# Fitting a nanobody to a UPF0033 domain

The target is a UPF0033 domain-containing protein from Pasteurellaceae, and the sequence used here may be just one domain of it.

Target sequence: MEYQLDLTAYRCPLPLLMIKKALATLAKGDVLWVTLAAHSSVEDIRLLCDELGYEFQSKQPVNQTDKRLVFAIFLQ

The site spans a strand near the target's N-terminus, the loop that follows and the face of a neighboring helix. The binder is a nanobody (VHH) of 116 residues.

Starting design: EVQLVESGGGLVQAGGSLRLSCAASGSISSFYSMGWYRQAPGKQRVVVASILFGEGTLYSNSVKGRFTISRDNAKNTVYLQMNSLKPEDTAVYYCWLSKNFEIGYWGQGTQVTVSS

A model of the two together, with the target as the first chain:
């Protein structure tokens, strides 16, 4: 299934902890879409995905005024 | 030890609304997550919605825009407002609570039945 996680109210380190928690509740084959506030760091999240063997795909917003970060994590 | 008390399930017509409640009591840390999963007959349990540490919200795409999860931190209670209900929402709904990063507790479940 696909899931949406809105973390735009939070700054480092809370998004990483919340993503870890969300992934622990989901199943193989699920897709987790995450939205972060502008200027958020995603490096620790990419490293977590690499450690778990999950695919990470960054998505670019179409609207130039929307500076929020969006990415998808594919649970393997 | 944590105890979860669920309420609010029942039978409703399609297009209707229900509100589920789950109150947690016992030894609860300040960092906890609560949420709902559901199991329809012959199907695997799936996550419906969660409030993660703080106020981060997780929704399945099948319920986003129709269901709203909220929390009363003073009461350690989570609510699931279910609007625009469809027959495919028929399932047993289970509350769960997780301390830290483990899913440690869940309730007995409450039946939600949506008639067409």

Numbering runs sequentially along each chain, with no antibody numbering scheme. The target's strand includes E2 to D6, its loop carries Y10, and its helix presents L17, M18, K20, K21, A22, A24 and T25. Every structure here, and every gain, loss or tie, is a computational estimate rather than a measurement. Each step edits the current lead, which at first is the starting design.

## CDR2, CDR3 and the target helix

Step 1 combines F53N, E55G and I103T. In the binder, F53 rests against target L17, M18 and K21, the backbone of E55 hydrogen-bonds to target Y10, and I103 touches target T25. The variant is predicted to perform worse than the current lead. N53 makes a backbone hydrogen bond to K21, G55 only grazes the target, and T103 has no steady contact. Lost nonpolar contact may be the cost, though the edits cannot be separated.

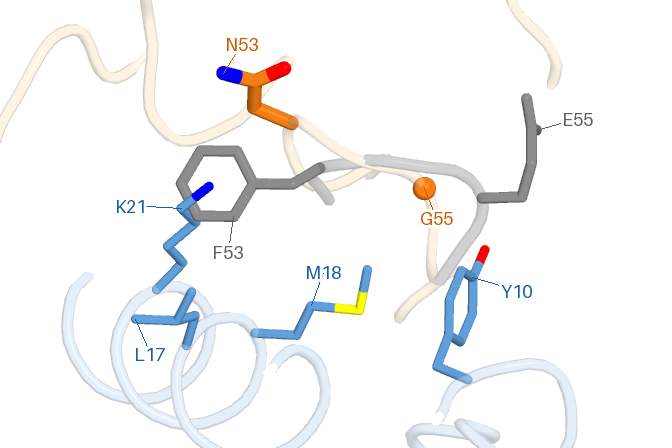
F53N and E55G near target Y10, L17, M18 and K21, with old side chains in gray, new ones in orange and target residues in blue. The close-ups each come from a single predicted structure, whose polar contacts are dashed; the description keeps to bonds found in a majority of the models.

Step 2 brings L52D, G56Y and E102S. Binder L52 nestles among target L5, M18, K21 and A22, G56 hydrogen-bonds through its backbone to target Y10, and E102 brushes target K21. Given these edits, the binder is expected to bind far worse. No reliable placement on the target emerges. Putting a charge in a greasy patch and replacing glycine with a large ring are both plausible causes.

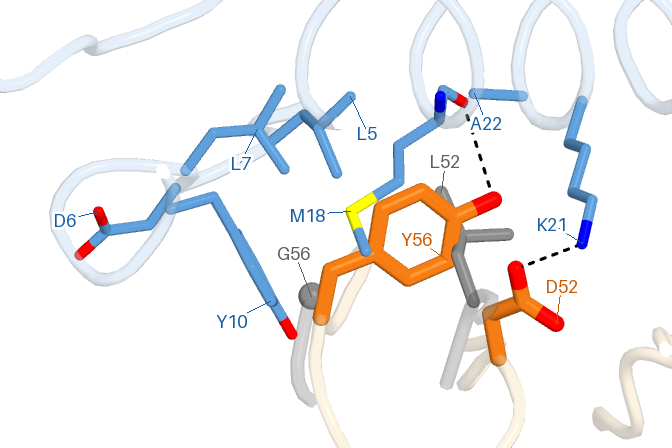
G56Y and L52D beside target L5, Y10, M18, K21 and A22.

Step 3 is Y59F, at a binder residue that pairs backbone to backbone with target Q4. Removing the hydroxyl is predicted to be detrimental to binding. F59 keeps the pairing, but binder L52 loses touch with target L5 and A22. The effect may be indirect, and the contacts do not reveal how it arises.

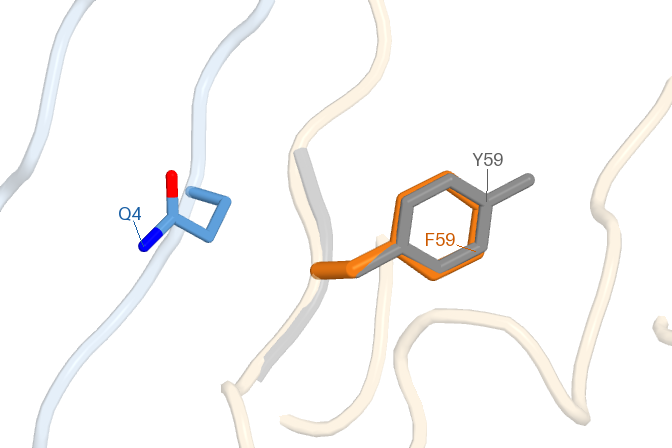
Y59F next to target Q4.

Step 4 makes S33G, T57R and F101M. Binder S33 touches target K21, T57 skims target Q4 to D6, and F101 lies across target L17, K20 and K21. The modelled outcome is a less stable complex. G33 loses steady contact, R57 still only skims the strand, and M101 retains just K21. Thinner coverage of the helix may outweigh the hydrogen bonds gained elsewhere.

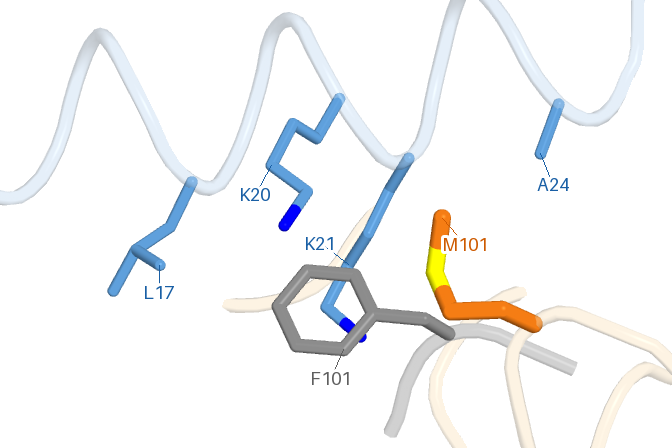
F101M beside target L17, K20, K21 and A24.

Step 5 tries E55G, N100G and F101L. Binder E55 has its backbone bond to target Y10, N100 hardly reaches target K21, and F101 covers target L17, K20 and K21. Swapping these in is expected to give a stronger binder, and this becomes the current lead. G100 now makes a backbone hydrogen bond to K21, and L101 stays against K20 and K21. G55 only grazes Y10, but binder G54 picks up a backbone bond to it. The glycines may let both loops settle more comfortably, although no single edit can claim the gain.

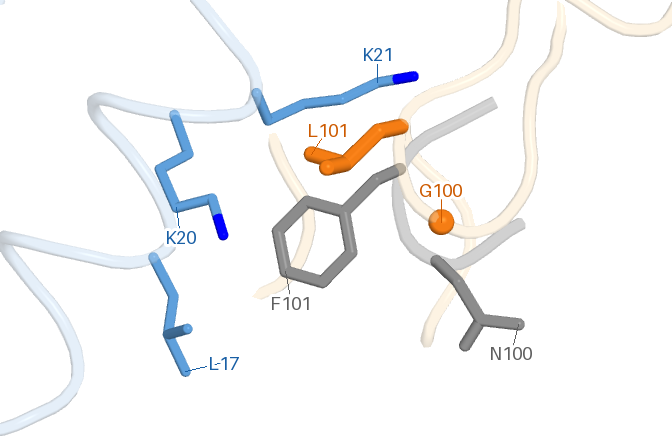
F101L and N100G near target L17, K20 and K21.

## Around target Y10 and K21

Step 6 is G56N, replacing a binder glycine whose backbone bonds to target Y10. The variant is computed to perform far worse than the current lead, and it has no dependable binding pose. Glycine fits tight spaces and adopts backbone angles that other residues resist, and either property could matter here.

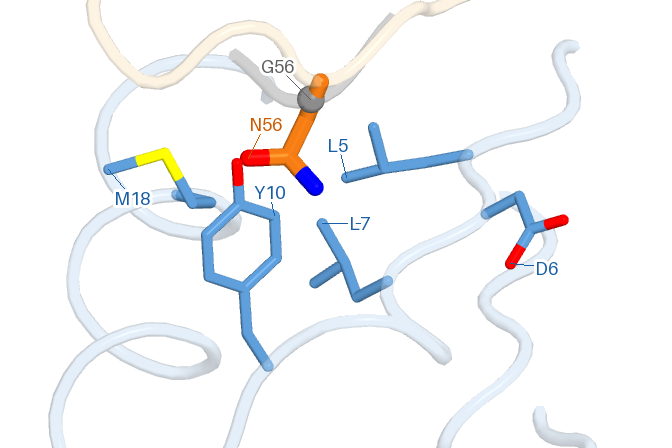
G56N among target L5, D6, L7, Y10 and M18.

Step 7 joins F53N, L101M and I103T. Binder F53 contacts target L17, M18 and K21, L101 contacts target K20 and K21, and I103 contacts target T25. With these edits, binding is expected to be much weaker. N53 makes a backbone bond to K21, but M101 and T103 have no steady contact, and binder S98, G100 and E102 lose their hydrogen bonds to K21. CDR3 appears to lose much of its hold on the helix.

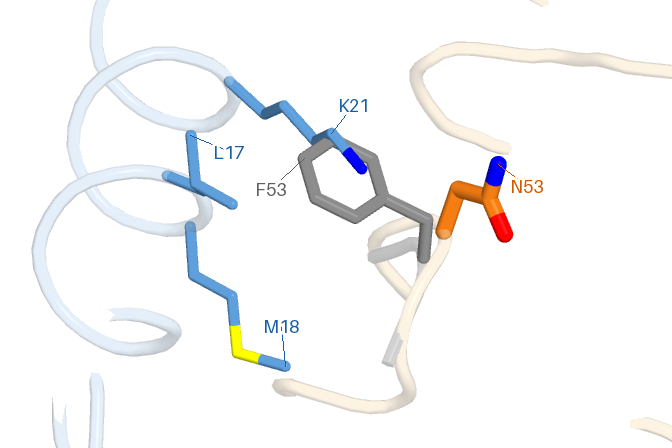
F53N beside target L17, M18 and K21.

Step 8 pairs L52E with L58I. Binder L52 now sits against target L5 and M18, and L58 against target Y3 and L5. The pair is predicted to be highly detrimental, and the complex cannot be modelled with confidence. As in step 2, an acid at position 52 would face nonpolar neighbors, though isoleucine's different branching could also contribute.

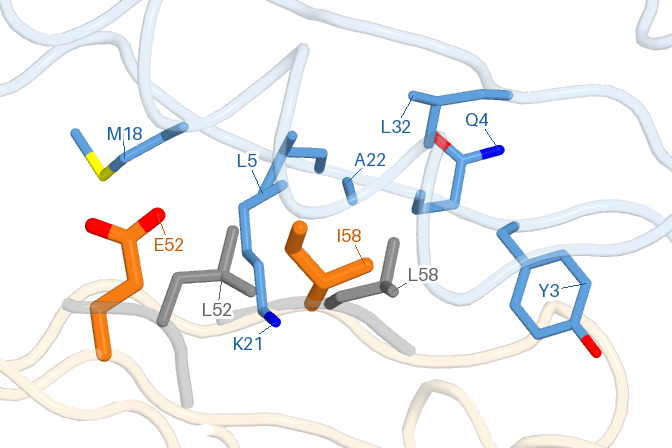
L58I and L52E laid onto the earlier design's pose, near target Y3, L5, M18 and A22.

Step 9 makes G56D and T57G. Binder G56 has its backbone bond to target Y10, while T57 lightly touches target Q4 to D6. The computed effect is a sharply destabilized complex, with no trustworthy pose. Losing G56 was enough for that in step 6, so this says little about T57G.

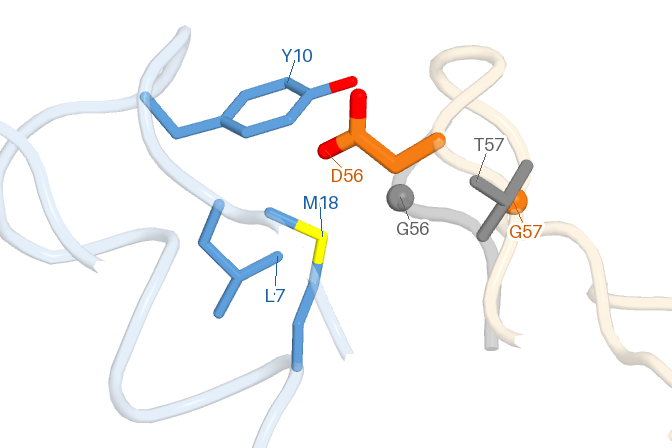
G56D and T57G laid onto the earlier design's pose, near target L7, Y10 and M18.

Step 10 combines F53S and L101F. Binder F53 lies on target L17, M18 and K21, and L101 on target K20 and K21. The swap is expected to leave an about equally good binder, and the current lead stays. S53 hydrogen-bonds to K21 and F101 covers K20 and K21, while binder S98, G100 and E102 lose their bonds to K21. The ring at 53 therefore looks dispensable, at least with phenylalanine at 101.

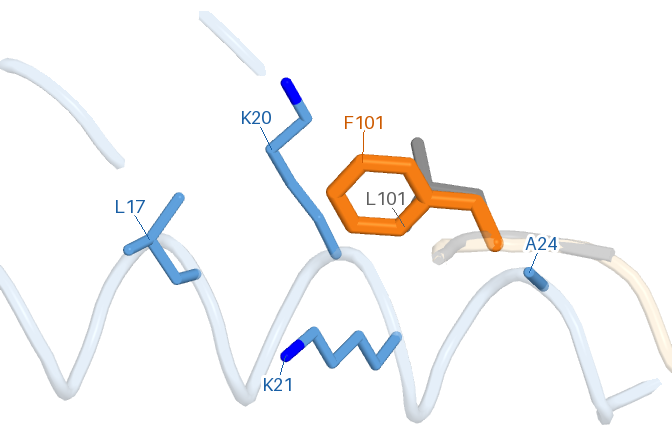
L101F against target L17, K20, K21 and A24.

Step 11 is G56V, again at the binder glycine bonded to target Y10. The variant is predicted to fare far worse than the current lead. V56 touches target L7, Y10 and M18, but the backbone bond disappears, binder L52 leaves target L5, and binder L101 leaves target K20 and K21. The added side chain seems to push the rest of the interface out of position.

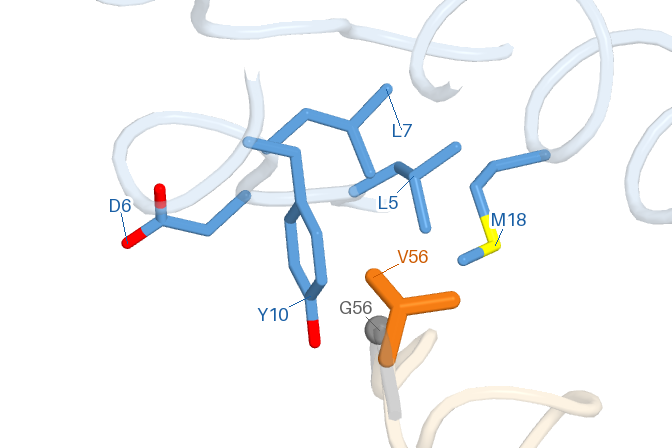
G56V beside target L5, D6, L7, Y10 and M18.

## Between the target's strand and helix

Step 12 is L52F, at the binder leucine touching target L5 and M18. With this edit the binder is predicted to bind better, and the variant becomes the current lead. F52 reaches target L5, K21 and A22. Binder T57 gains a backbone pairing with target D6, and binder F53 replaces G54 in bonding to target Y10, although binder S98 and E102 give up bonds to K21. The larger ring probably fills the space between strand and helix more fully, seating CDR2 along the strand.

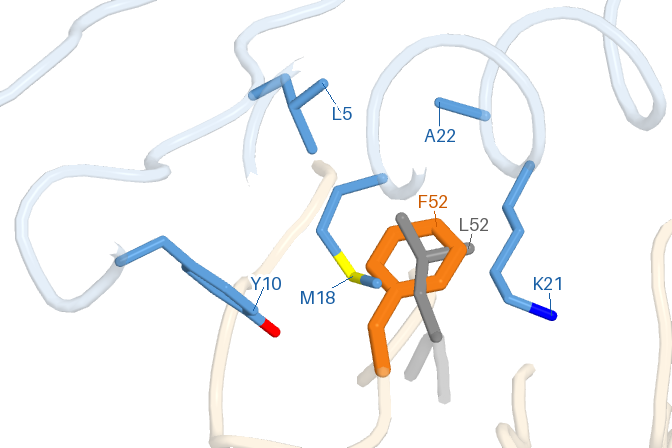
L52F among target L5, Y10, M18, K21 and A22.

Step 13 pairs Y59R with K99E. Binder Y59 shares backbone hydrogen bonding with target Q4, and K99 only brushes target K21. Together the edits are predicted to benefit binding, and both pass into the current lead. R59 keeps the pairing, E99 has no steady contact, and binder K64 moves off Q4. The contacts do not explain the gain. Removing a positive charge near the target's lysines might help, but neither edit is tested alone.

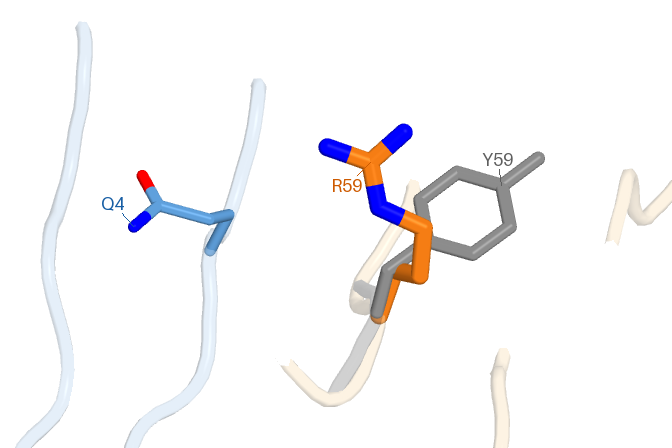
Y59R next to target Q4.

Step 14 is G100W, at the binder glycine whose backbone bonds to target K21. The edit is computed to destabilize the complex. W100 reaches target L17, but the K21 bond goes, binder L101 loses target K20 and K21, and binder Y37 loses its bond to the backbone of target T25. The bulky ring apparently displaces more than it adds.

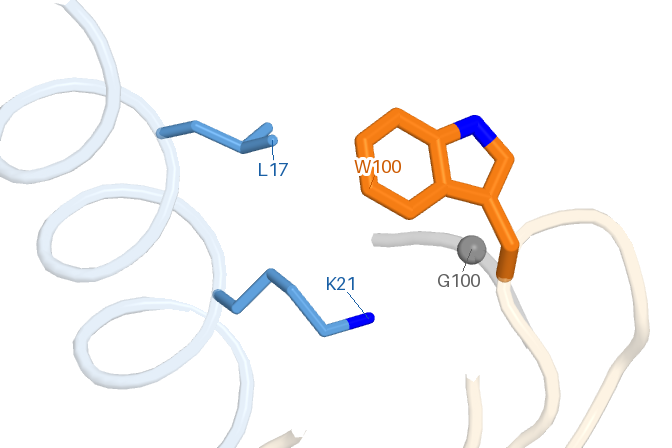
G100W near target L17 and K21.

Step 15 is G56F, where the binder's backbone meets target Y10. Swapping it in is expected to leave a far weaker binder. F56 touches target L5, L7, Y10 and M18, yet positions 53 and 56 both lose their backbone bonds to Y10, and binder F52 loses L5. As with valine, new side-chain contact seems unable to repay a disturbed loop.

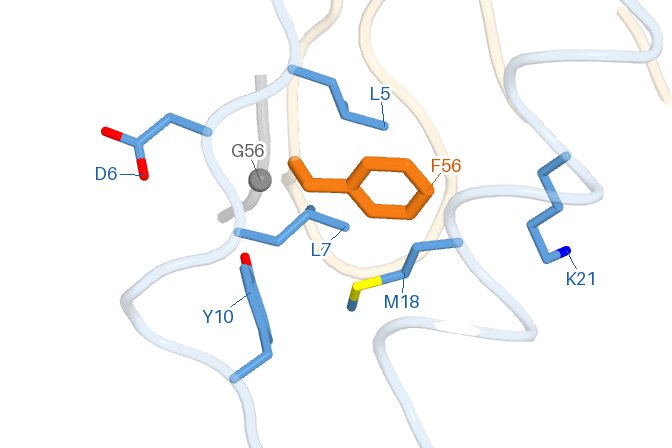
G56F among target L5, D6, L7, Y10, M18 and K21.

## The target's strand edge and adjoining loop

Step 16 combines F53E, L58Y and L101V. Binder F53 now bonds through its backbone to target Y10, L58 rests on target Y3 and L5, and L101 on target K20 and K21. The variant is predicted to perform far below the current lead. E53 has no steady contact, and V101 scarcely reaches the helix. Y58 trades Y3 for target A22 and a hydrogen bond to target T25, while keeping L5. Any of these shifts could contribute.

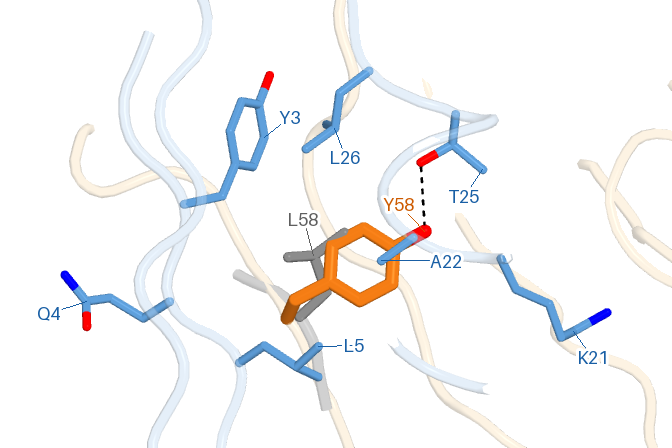
L58Y near target Y3, L5, A22, T25 and L26.

Step 17 is L58E alone, replacing the binder leucine against target Y3 and L5. Given this edit, binding is expected to be far worse, and no convincing pose is found. A carboxylate is costly to strip of water, and these nonpolar neighbors probably offer little in return.

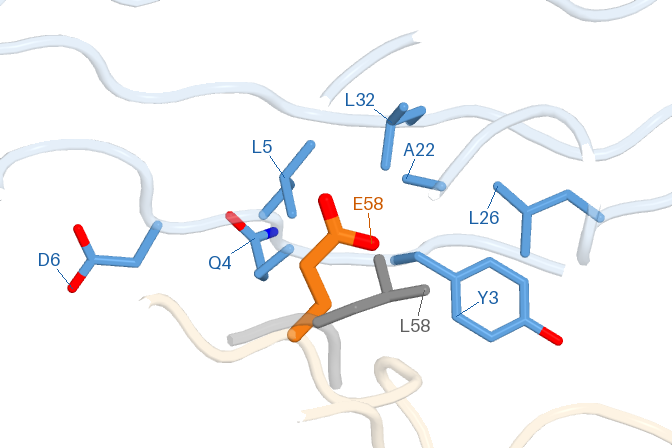
L58E laid onto the earlier design's pose, near target Y3, L5, A22, L26 and L32.

Step 18 makes G55L, R59Y and L101K. Binder G55 now has a backbone bond to target Y10, R59 pairs with target Q4, and L101 lies on target K20 and K21. The set is predicted to be strongly detrimental. L55 keeps its bond and adds contact with Y10 and target M18, Y59 keeps the pairing, and K101 only grazes the helix. A lysine facing target lysines is a plausible culprit, but the other edits may share the blame.

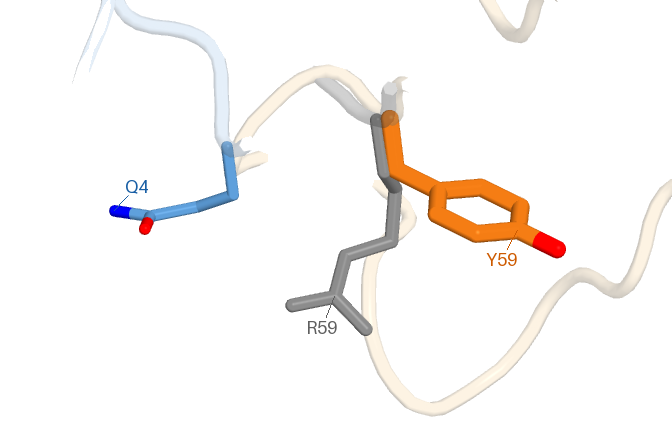
R59Y next to target Q4.

Step 19 is G56R, at the binder glycine bonded to target Y10. It is computed to destabilize the complex severely, leaving no credible pose. Arginine presumably meets the same limits of space or backbone shape as the other replacements here.

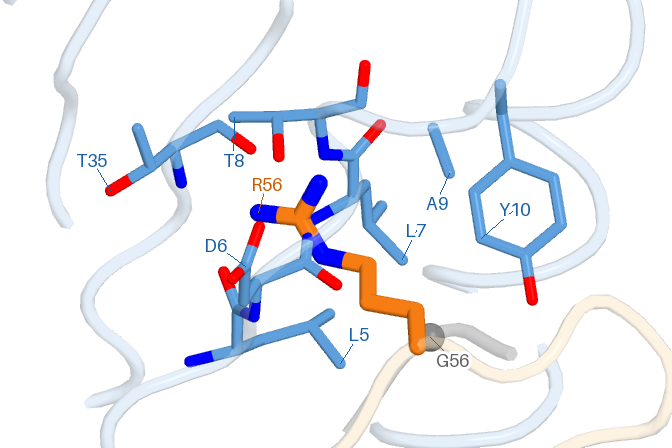
G56R laid onto the earlier design's pose, near target L5, D6, L7, T8, A9 and Y10.

## What this target wants

The best design overall comes from step 13 and carries L52F, E55G, Y59R, K99E, N100G and F101L. It is predicted to bind far better than the start, with a confidently modelled interface.

Final design: EVQLVESGGGLVQAGGSLRLSCAASGSISSFYSMGWYRQAPGKQRVVVASIFFGGGTLRSNSVKGRFTISRDNAKNTVYLQMNSLKPEDTAVYYCWLSEGLEIGYWGQGTQVTVSS

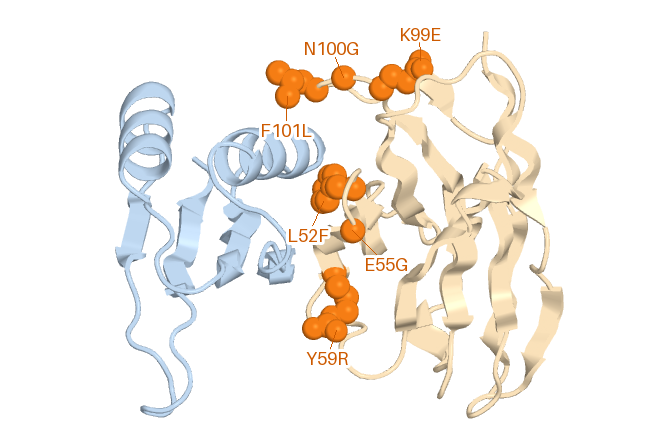
The whole final complex, with the target in pale blue, the binder in pale orange and side chains that differ from the start as orange spheres.

The predictions favor a binder that follows the target's strand with its own backbone. Binder V47, T57, R59 and N61 hydrogen-bond to target Y3, D6, Q4 and E2, respectively. Side chains can still matter there: arginine at 59 is favored together with K99E, while phenylalanine at 59 is predicted to do worse than tyrosine.

Between strand and helix, the models favor nonpolar side chains. Phenylalanine at binder position 52, against target L5, M18, K21 and A22, is the one edit predicted to help on its own, and leucine suits position 58, against target Y3 and L5. Every variant with an acid at either position is computed to fare far worse.

Near target Y10, the preference is for backbone hydrogen bonds from binder positions 53, 55 and 56. Glycine at 56 is the clearest requirement, since every variant replacing it is predicted to bind far worse, even those that add contacts.

Along the helix, the predictions favor glycine at binder position 100, bonding to target K21, and leucine or perhaps phenylalanine at 101, lying on target K20 and K21. Binder Y37, W96 and I103 meet target T25. Tryptophan at 100 is best avoided, as, more tentatively, are methionine, valine or lysine at 101 and threonine at 103, which appear only alongside other edits.